# Reshaping a minibinder for a DUF2513 protein

The surface covered by the binder is mostly helical. It combines a nonpolar stretch near the target's C-terminus with a more polar, partly acidic stretch earlier in the chain. The target is a DUF2513 domain-containing protein from Burkholderiaceae, possibly a single domain of it, and the binder is a 70-residue helical minibinder. All structures and binding effects here are inferred by computation, and none has been observed experimentally.

Target sequence: MKFEWDVARGILQAIEDSPQSRRDFDFSSLVIDAEVLHYHLELMSQRGLIETLRHSGLNMPYPQHSVISMRLDGHELLEVMRNDTMWGNIKATVKEKGLGLTLDAIKAAGAWLIHRAFTMHGGS

Starting binder sequence: SPAFSSPLMRLVYNLVQEFLKKGGNSEKTVEGMRKIIEYLKQIFSKEFIDYIEELLNKYIEEVEKKKALQ

The predicted pose of the binder on its target:
Amino acid sequence: MKFEWDVARGILQAIEDSPQSRRDFDFSSLVIDAEVLHYHLELMSQRGLIETLRHSGLNMPYPQHSVISMRLDGHELLEVMRNDTMWGNIKATVKEKGLGLTLDAIKAAGAWLIHRAFTMHGGS
Amino acid sequence: SPAFSSPLMRLVYNLVQEFLKKGGNSEKTVEGMRKIIEYLKQIFSKEFIDYIEELLNKYIEEVEKKKALQ
């Protein structure tokens, strides 16, 4: 099973869009398998983007996560991922530079694109 | 000074301040900053964009004051 940043983006957006619940987040709009969802929730929790309660046992085919909240690192990441155009530009930039689509590369590409906006529009 | 604490917001704030402090033509500076603000609207909340627009308005006011004193 492969970690997809497009899925992680959708999860973060769903948490941010929730009106006030912290333990009843609805991910049905993502239209993904429950195993794929919980695979992403586990890795995102390990990376410090979200906080979850992990449930596992001998009768469970895979660990399941209850999302508690988005952590600060998740909020900061969503700043560059939230907008479709910006997110598309980040993915293209990372690919053009020959980099893997990693958390560090996403953050670096976001900062680079913002710097470039001041150079291109501000008259260097 | 707003409570905007993200590294990206702090980067933008510093870039705005550097851009407004460059010497040169104030009309080109305002025009360039308006184009940058339209780009930033794709990324940042209305609250942060309103703050950046306020910085630009303060710059415009200072330019107008300097012209009136000359």

Binder helix 1 lies across target E76, A111, H115, F118 and G122, while helix 2 meets target N83, M86, I114, A117, F118 and H121. Just before helix 1, binder S6 hydrogen-bonds to target E79. Each variant mutates the binder and is compared with the parent sequence, the best design up to that point.

## The F118 patch and the distant third helix

We begin with F19V/K22H in helix 1. Binder F19 rests on target F118 and G122, and K22 only grazes target G122 and S124. As far as predicted binding goes, the pair is strongly detrimental. V19 keeps F118 but loses G122, and H22 has no lasting contact. New contacts elsewhere, including binder L8 against target A111, do not compensate. Less coverage at this end of the site may be the cause, but this variant cannot separate the two mutations.

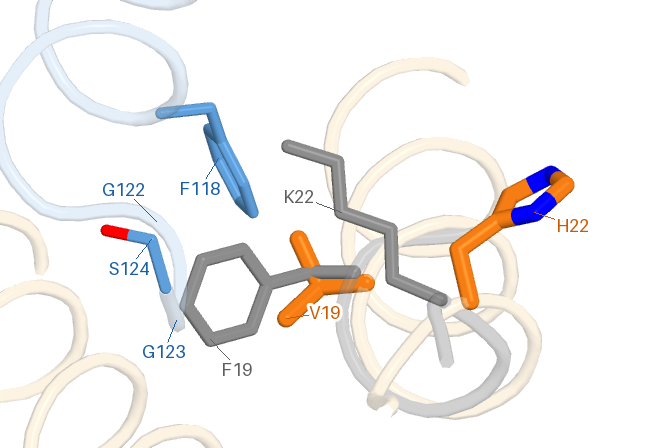
F19V/K22H beside target F118, G122, G123 and S124, with old side chains in gray, new ones in orange and target residues in blue. The close-ups each come from a single predicted structure, whose polar contacts are dashed; the description keeps to bonds found in a majority of the models.

Y51F/E64K changes helix 3, where neither original residue keeps contact with the target. It renders the binder less potent in the prediction. The replacements also stay clear of the target, and binder F44 gains packing on target E79. These contacts do not explain the loss, which could arise indirectly through the binder's fold or charge.

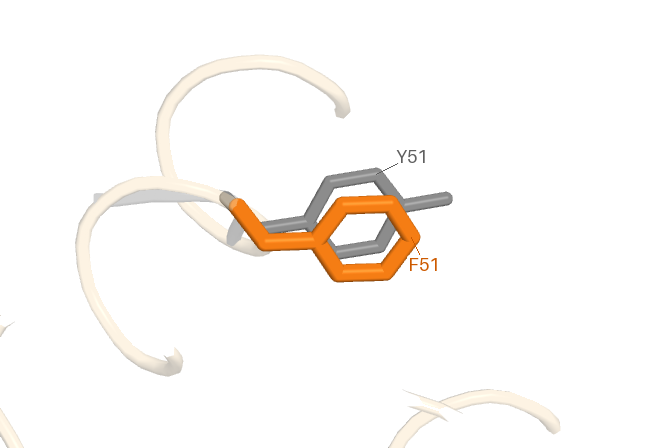
Y51F, with no target residue near enough to be drawn.

L15F/F44Y enlarges two interface side chains. Binder L15 sits against target H115 and F118, and F44, in the loop after helix 2, against target I114. Were the binder to take on both, the expected result would be a large loss of binding. F15 keeps the same partners, but Y44 trades I114 for E79, and binder L11 lets go of target A111 as L8 meets it. The larger ring at 15 or the added hydroxyl at 44 may disturb the nonpolar fit.

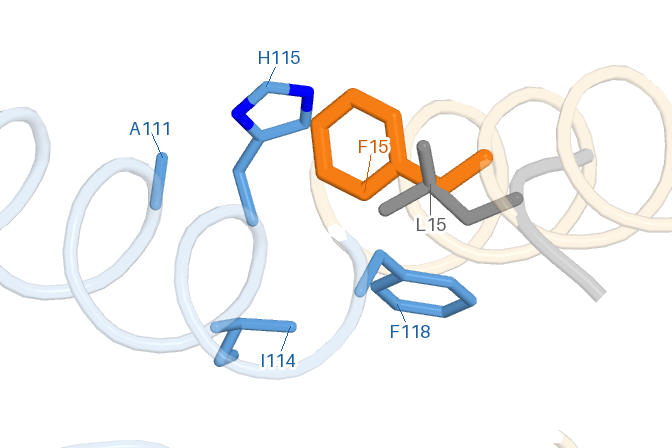
L15F among target A111, I114, H115 and F118.

L15I/G32E pairs another replacement for the leucine on target H115 and F118 with a change at binder G32, which just brushes target H121. The computed effect is highly unfavorable. No reliable bound arrangement emerges, so new contacts cannot be assigned. Isoleucine branches close to the backbone, and glutamate adds bulk and charge where there was no side chain. Either might obstruct the approach of the helices.

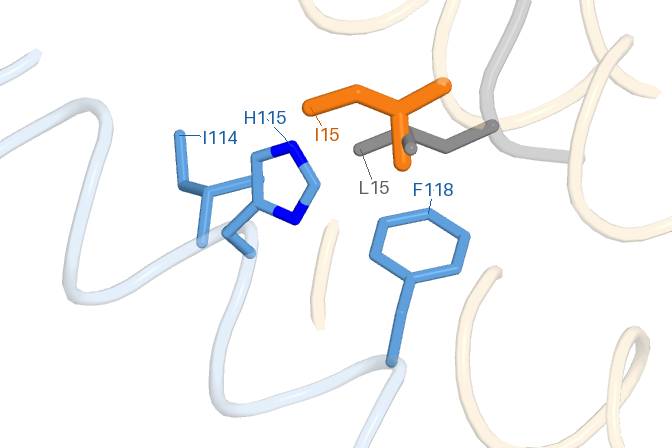
L15I near target I114, H115 and F118.

E62K reverses a charge on helix 3, at a residue with no lasting target contact. Judged against the parent sequence, this variant's modelled hold is neither firmer nor looser. K62 also stays off the interface, which probably explains the tolerance. The parent sequence remains the starting design.

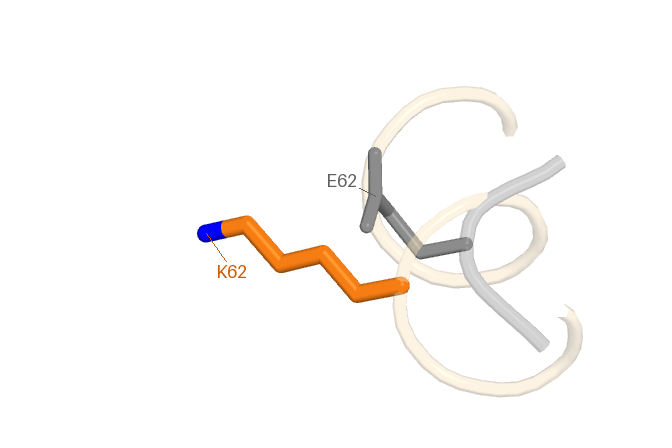
E62K, with no target residue within drawing range.

## Along the target's C-terminal helix and across to N83

L8H/Y39K changes both interface helices. Binder L8 lightly touches target E79, V80, A111 and I114, while Y39 lies on target A117. As a result of the pair, much predicted affinity is lost. H8 settles against V80 and I114, but K39 scarcely reaches A117, and binder K35 loses target H121. Both replacements bring polar groups to largely nonpolar surface, where they may shed water without finding good partners.

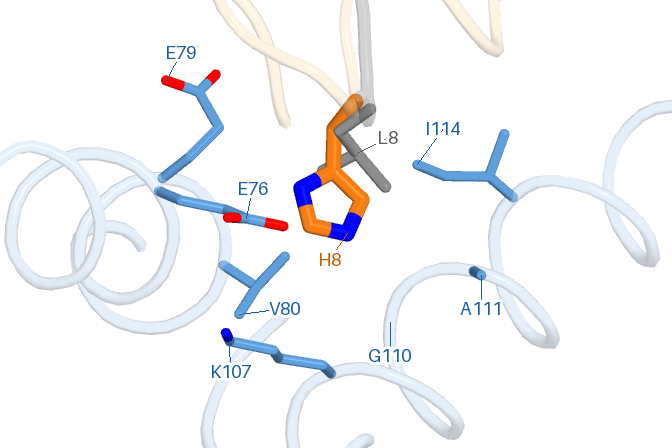
L8H with target E76, E79, V80, A111 and I114 among its neighbors.

K22I/I36T alters the lysine that skims target G122 and S124, along with binder I36, which presses on target F118 and H121. For modelled binding, the combination is very detrimental, and the complex has no dependable pose. Threonine is smaller and more polar than isoleucine, so it may cover the target's rings poorly. K22I could contribute as well.

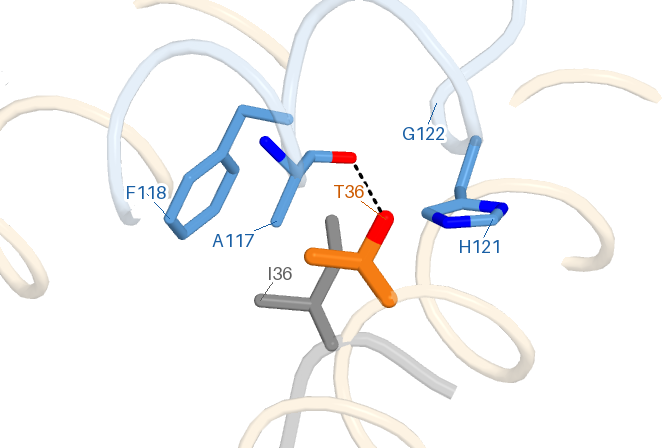
I36T next to target A117, F118, H121 and G122.

F19V now comes alone, removing the ring that lies on target F118 and G122. It leaves the binder neither more nor less potent in the prediction. V19 touches G122 but not F118, and binder L8 gains target A111. The ring therefore seems dispensable, and the earlier loss with F19V/K22H points to K22H or to the combination. The parent sequence keeps F19.

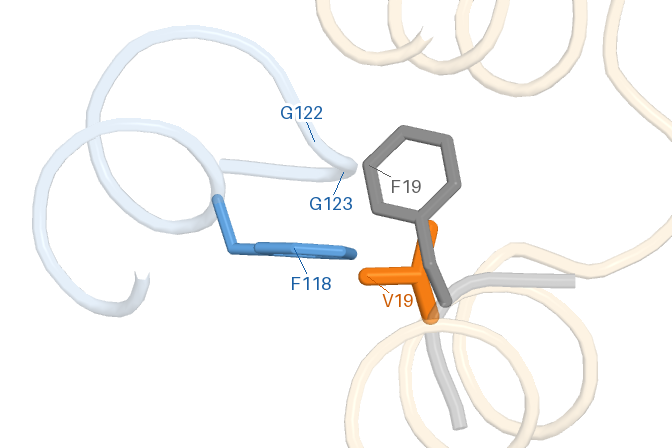
F19V beside target F118, G122 and G123.

L8A/Q42R shortens the leucine that brushes target E79, V80, A111 and I114. It also replaces binder Q42, which has a backbone-mediated hydrogen bond with target N83. Adopting both would be expected to cause a severe loss of binding. The bound pose is too uncertain to read contacts from. Alanine may leave a gap, or the long, charged arginine may fit badly beside N83.

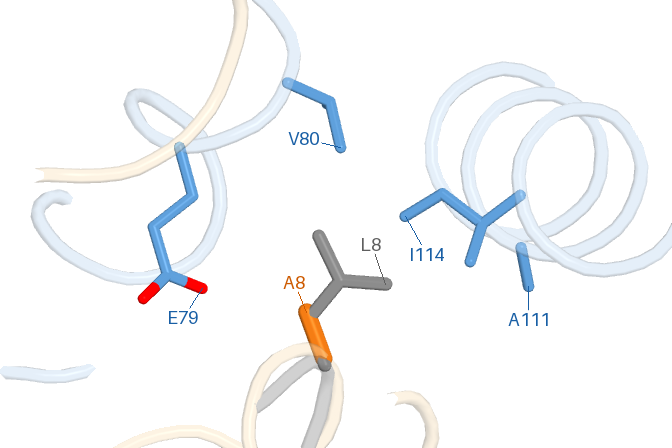
L8A near target E79, V80, A111 and I114, with the variant overlaid on the parent sequence's pose.

Y39L/I43L places leucines on successive turns of helix 2. Binder Y39 covers target A117, and I43 sits on target M86 and I114. The predicted effect is strongly unfavorable. L43 retains both partners and binder L8 gains target A111, but L39 hardly touches A117. Both new side chains are nonpolar, so shape is the likelier problem: leucine may fall short of the ring's reach at 39, or branch in the wrong place at 43.

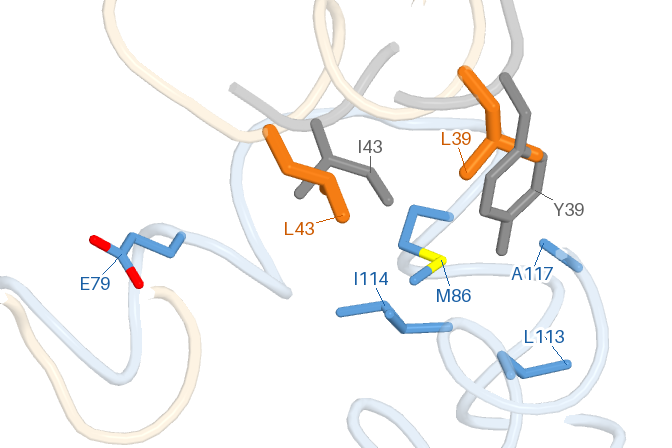
Y39L/I43L facing target E79, M86, L113, I114 and A117.

Y39S/Q42Y removes the ring over target A117 and adds one at the position bonded to target N83. Against the parent sequence, this variant's computed hold is far looser. Y42 keeps the backbone hydrogen bond and adds packing on N83, while S39 leaves A117 and only grazes target H121. Three variants lacking a ring at 39 have now fared badly, which suggests that it matters, although each carries a second mutation.

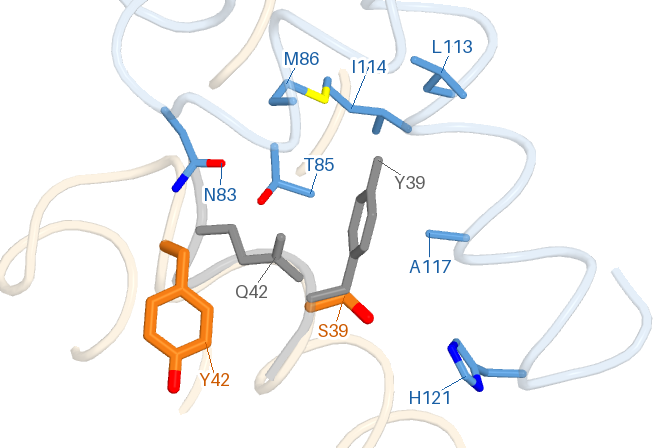
Y39S/Q42Y with target N83, T85, M86, L113, I114, A117 and H121.

F19L/M33L replaces the phenylalanine on target F118 and G122 and a methionine that is only marginally in touch with F118. Predicted affinity is neither gained nor lost. L19 keeps G122 alone, L33 has no lasting contact, and binder L8 again meets target A111. As with F19V, a smaller nonpolar residue seems adequate at 19, perhaps because binder L15, V16 and I36 still cover F118. Neither mutation is kept.

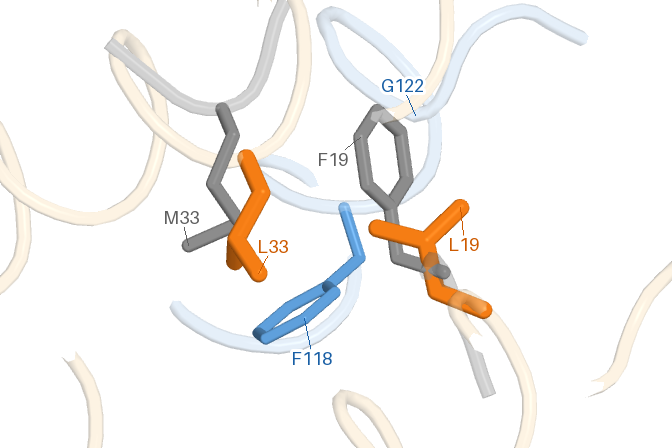
F19L/M33L near target F118 and G122.

## Around H115 and M86

L11E/Q42L adds a charge to helix 1 and removes an amide from helix 2. Binder L11 lies against target A111 and H115, and Q42 has the backbone hydrogen bond with target N83. As far as predicted binding goes, the pair is beneficial, and it enters the parent sequence. E11 gives up A111 but both hydrogen-bonds to H115 and packs against it. L42 preserves the backbone bond while adding packing on N83, and binder Y39 reaches target I114. A carboxylate is a good partner for histidine, and leucine offers nonpolar contact, so either mutation could account for the gain.

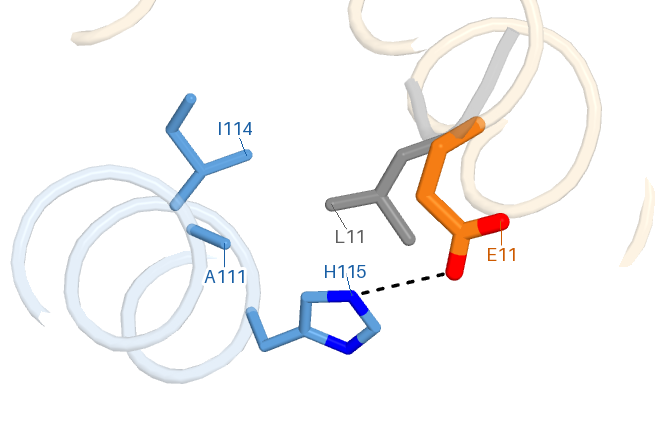
L11E beside target A111, I114 and H115.

I43V trims one carbon from the binder side chain resting on target M86 and I114. It renders the binder more potent in the prediction and is carried forward. V43 keeps both partners and adds target E79, while binder I36 gains target A117 and Y39 gains target M86. Because this mutation stands alone, the credit is its own. The smaller side chain probably lets helix 2 settle closer, consistent with the poor showing of the variant carrying the bulkier leucine here.

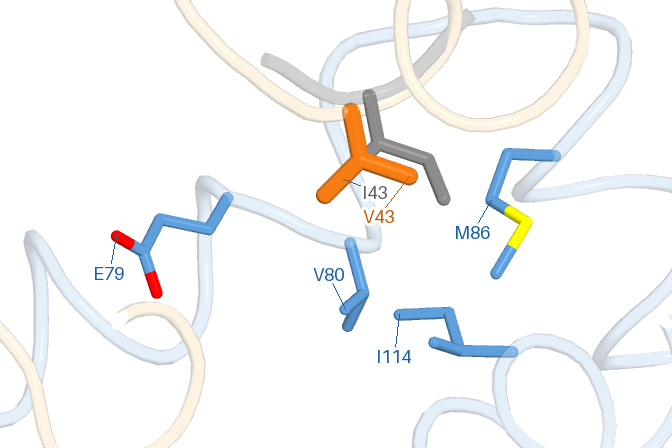
I43V among target E79, V80, M86 and I114.

V12T/Y39F adds one hydroxyl and removes another. Binder V12 lightly contacts target I114 and F118, while Y39 by now lies against target M86, L113, I114 and A117. Were the binder to take on both, the modelled result would be improved binding, so they join the parent sequence. T12 packs on F118, F39 keeps all the tyrosine's partners, and binder L8 gains target A111. Phenylalanine preserves the ring that lysine, leucine and serine lacked, and may suit this nonpolar patch better without the hydroxyl. T12 may equally contribute, as neither is tested alone.

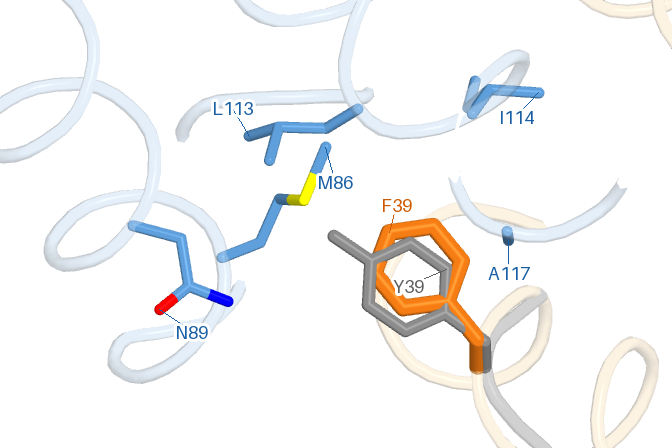
Y39F against target M86, N89, L113, I114 and A117.

L15M puts an unbranched side chain where leucine meets target H115 and F118. The calculation shows essentially no effect on binding. M15 keeps both partners, although binder E11 loses its packing on H115. Flexible methionine may adapt to this space more readily than phenylalanine or isoleucine, though both of those came with other mutations. The parent sequence retains L15.

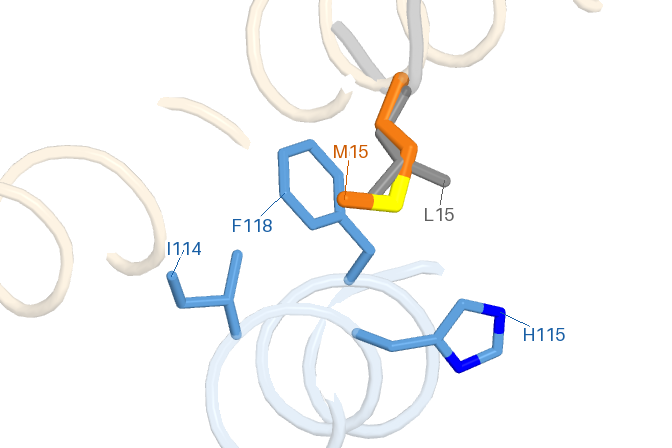
L15M next to target I114, H115 and F118.

E11S/V43E changes the glutamate that hydrogen-bonds to and packs on target H115, and the valine that now rests on target E79 and M86. Compared with the parent sequence, this variant's predicted hold is much looser. S11 has no lasting target contact. E43 hydrogen-bonds to the backbone of target V80 and packs on V80, M86 and I114. Despite those contacts, placing a negative charge in nonpolar surroundings near target E79 is likely costly, and so may be losing the H115 bond. Neither mutation is kept.

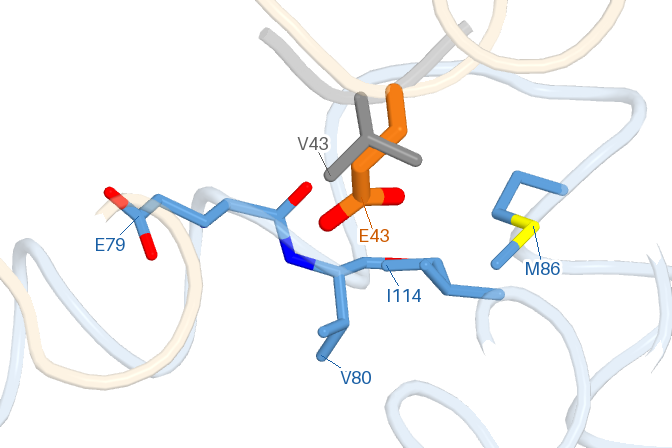
V43E among target E79, V80, M86 and I114.

## The interface as a whole

The best design is L11E/V12T/Y39F/Q42L/I43V. It is predicted to bind far better than the starting design, and its interface is modelled with confidence.

Final binder sequence: SPAFSSPLMRETYNLVQEFLKKGGNSEKTVEGMRKIIEFLKLVFSKEFIDYIEELLNKYIEEVEKKKALQ

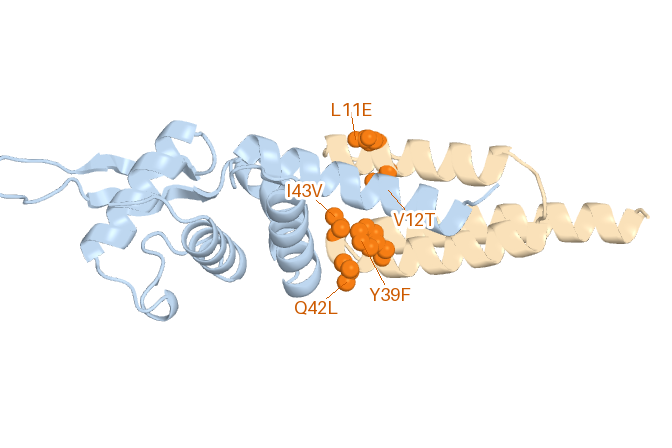
The final complex, with the target in pale blue, the binder in pale orange and side chains that differ from the start as orange spheres.

The predictions favor close nonpolar coverage of target M86, L113, I114, A117 and F118. On helix 2, that means an aromatic ring at binder position 39, with phenylalanine in the best design, and a compact valine at 43, the only gain traced to a single mutation. I36 and F44 complete this face. On helix 1, leucine or methionine suits position 15, with T12 and V16 also against target F118 and L8 against target A111 and I114. Position 19 tolerates smaller nonpolar residues.

Around that center, the modelled interface favors serine at 6 to bond with target E79, glutamate at 11 to bond with target H115, and leucine at 42 to lie against target N83, with the last two supported only as a pair.

The predictions argue against removing the ring at 39, placing a charge at 43, shrinking 8 or 36 or making them polar, and using phenylalanine or isoleucine at 15. Replacing K22 also looks risky despite its light contact. These cautions come from paired mutations, so they are less certain for any one position.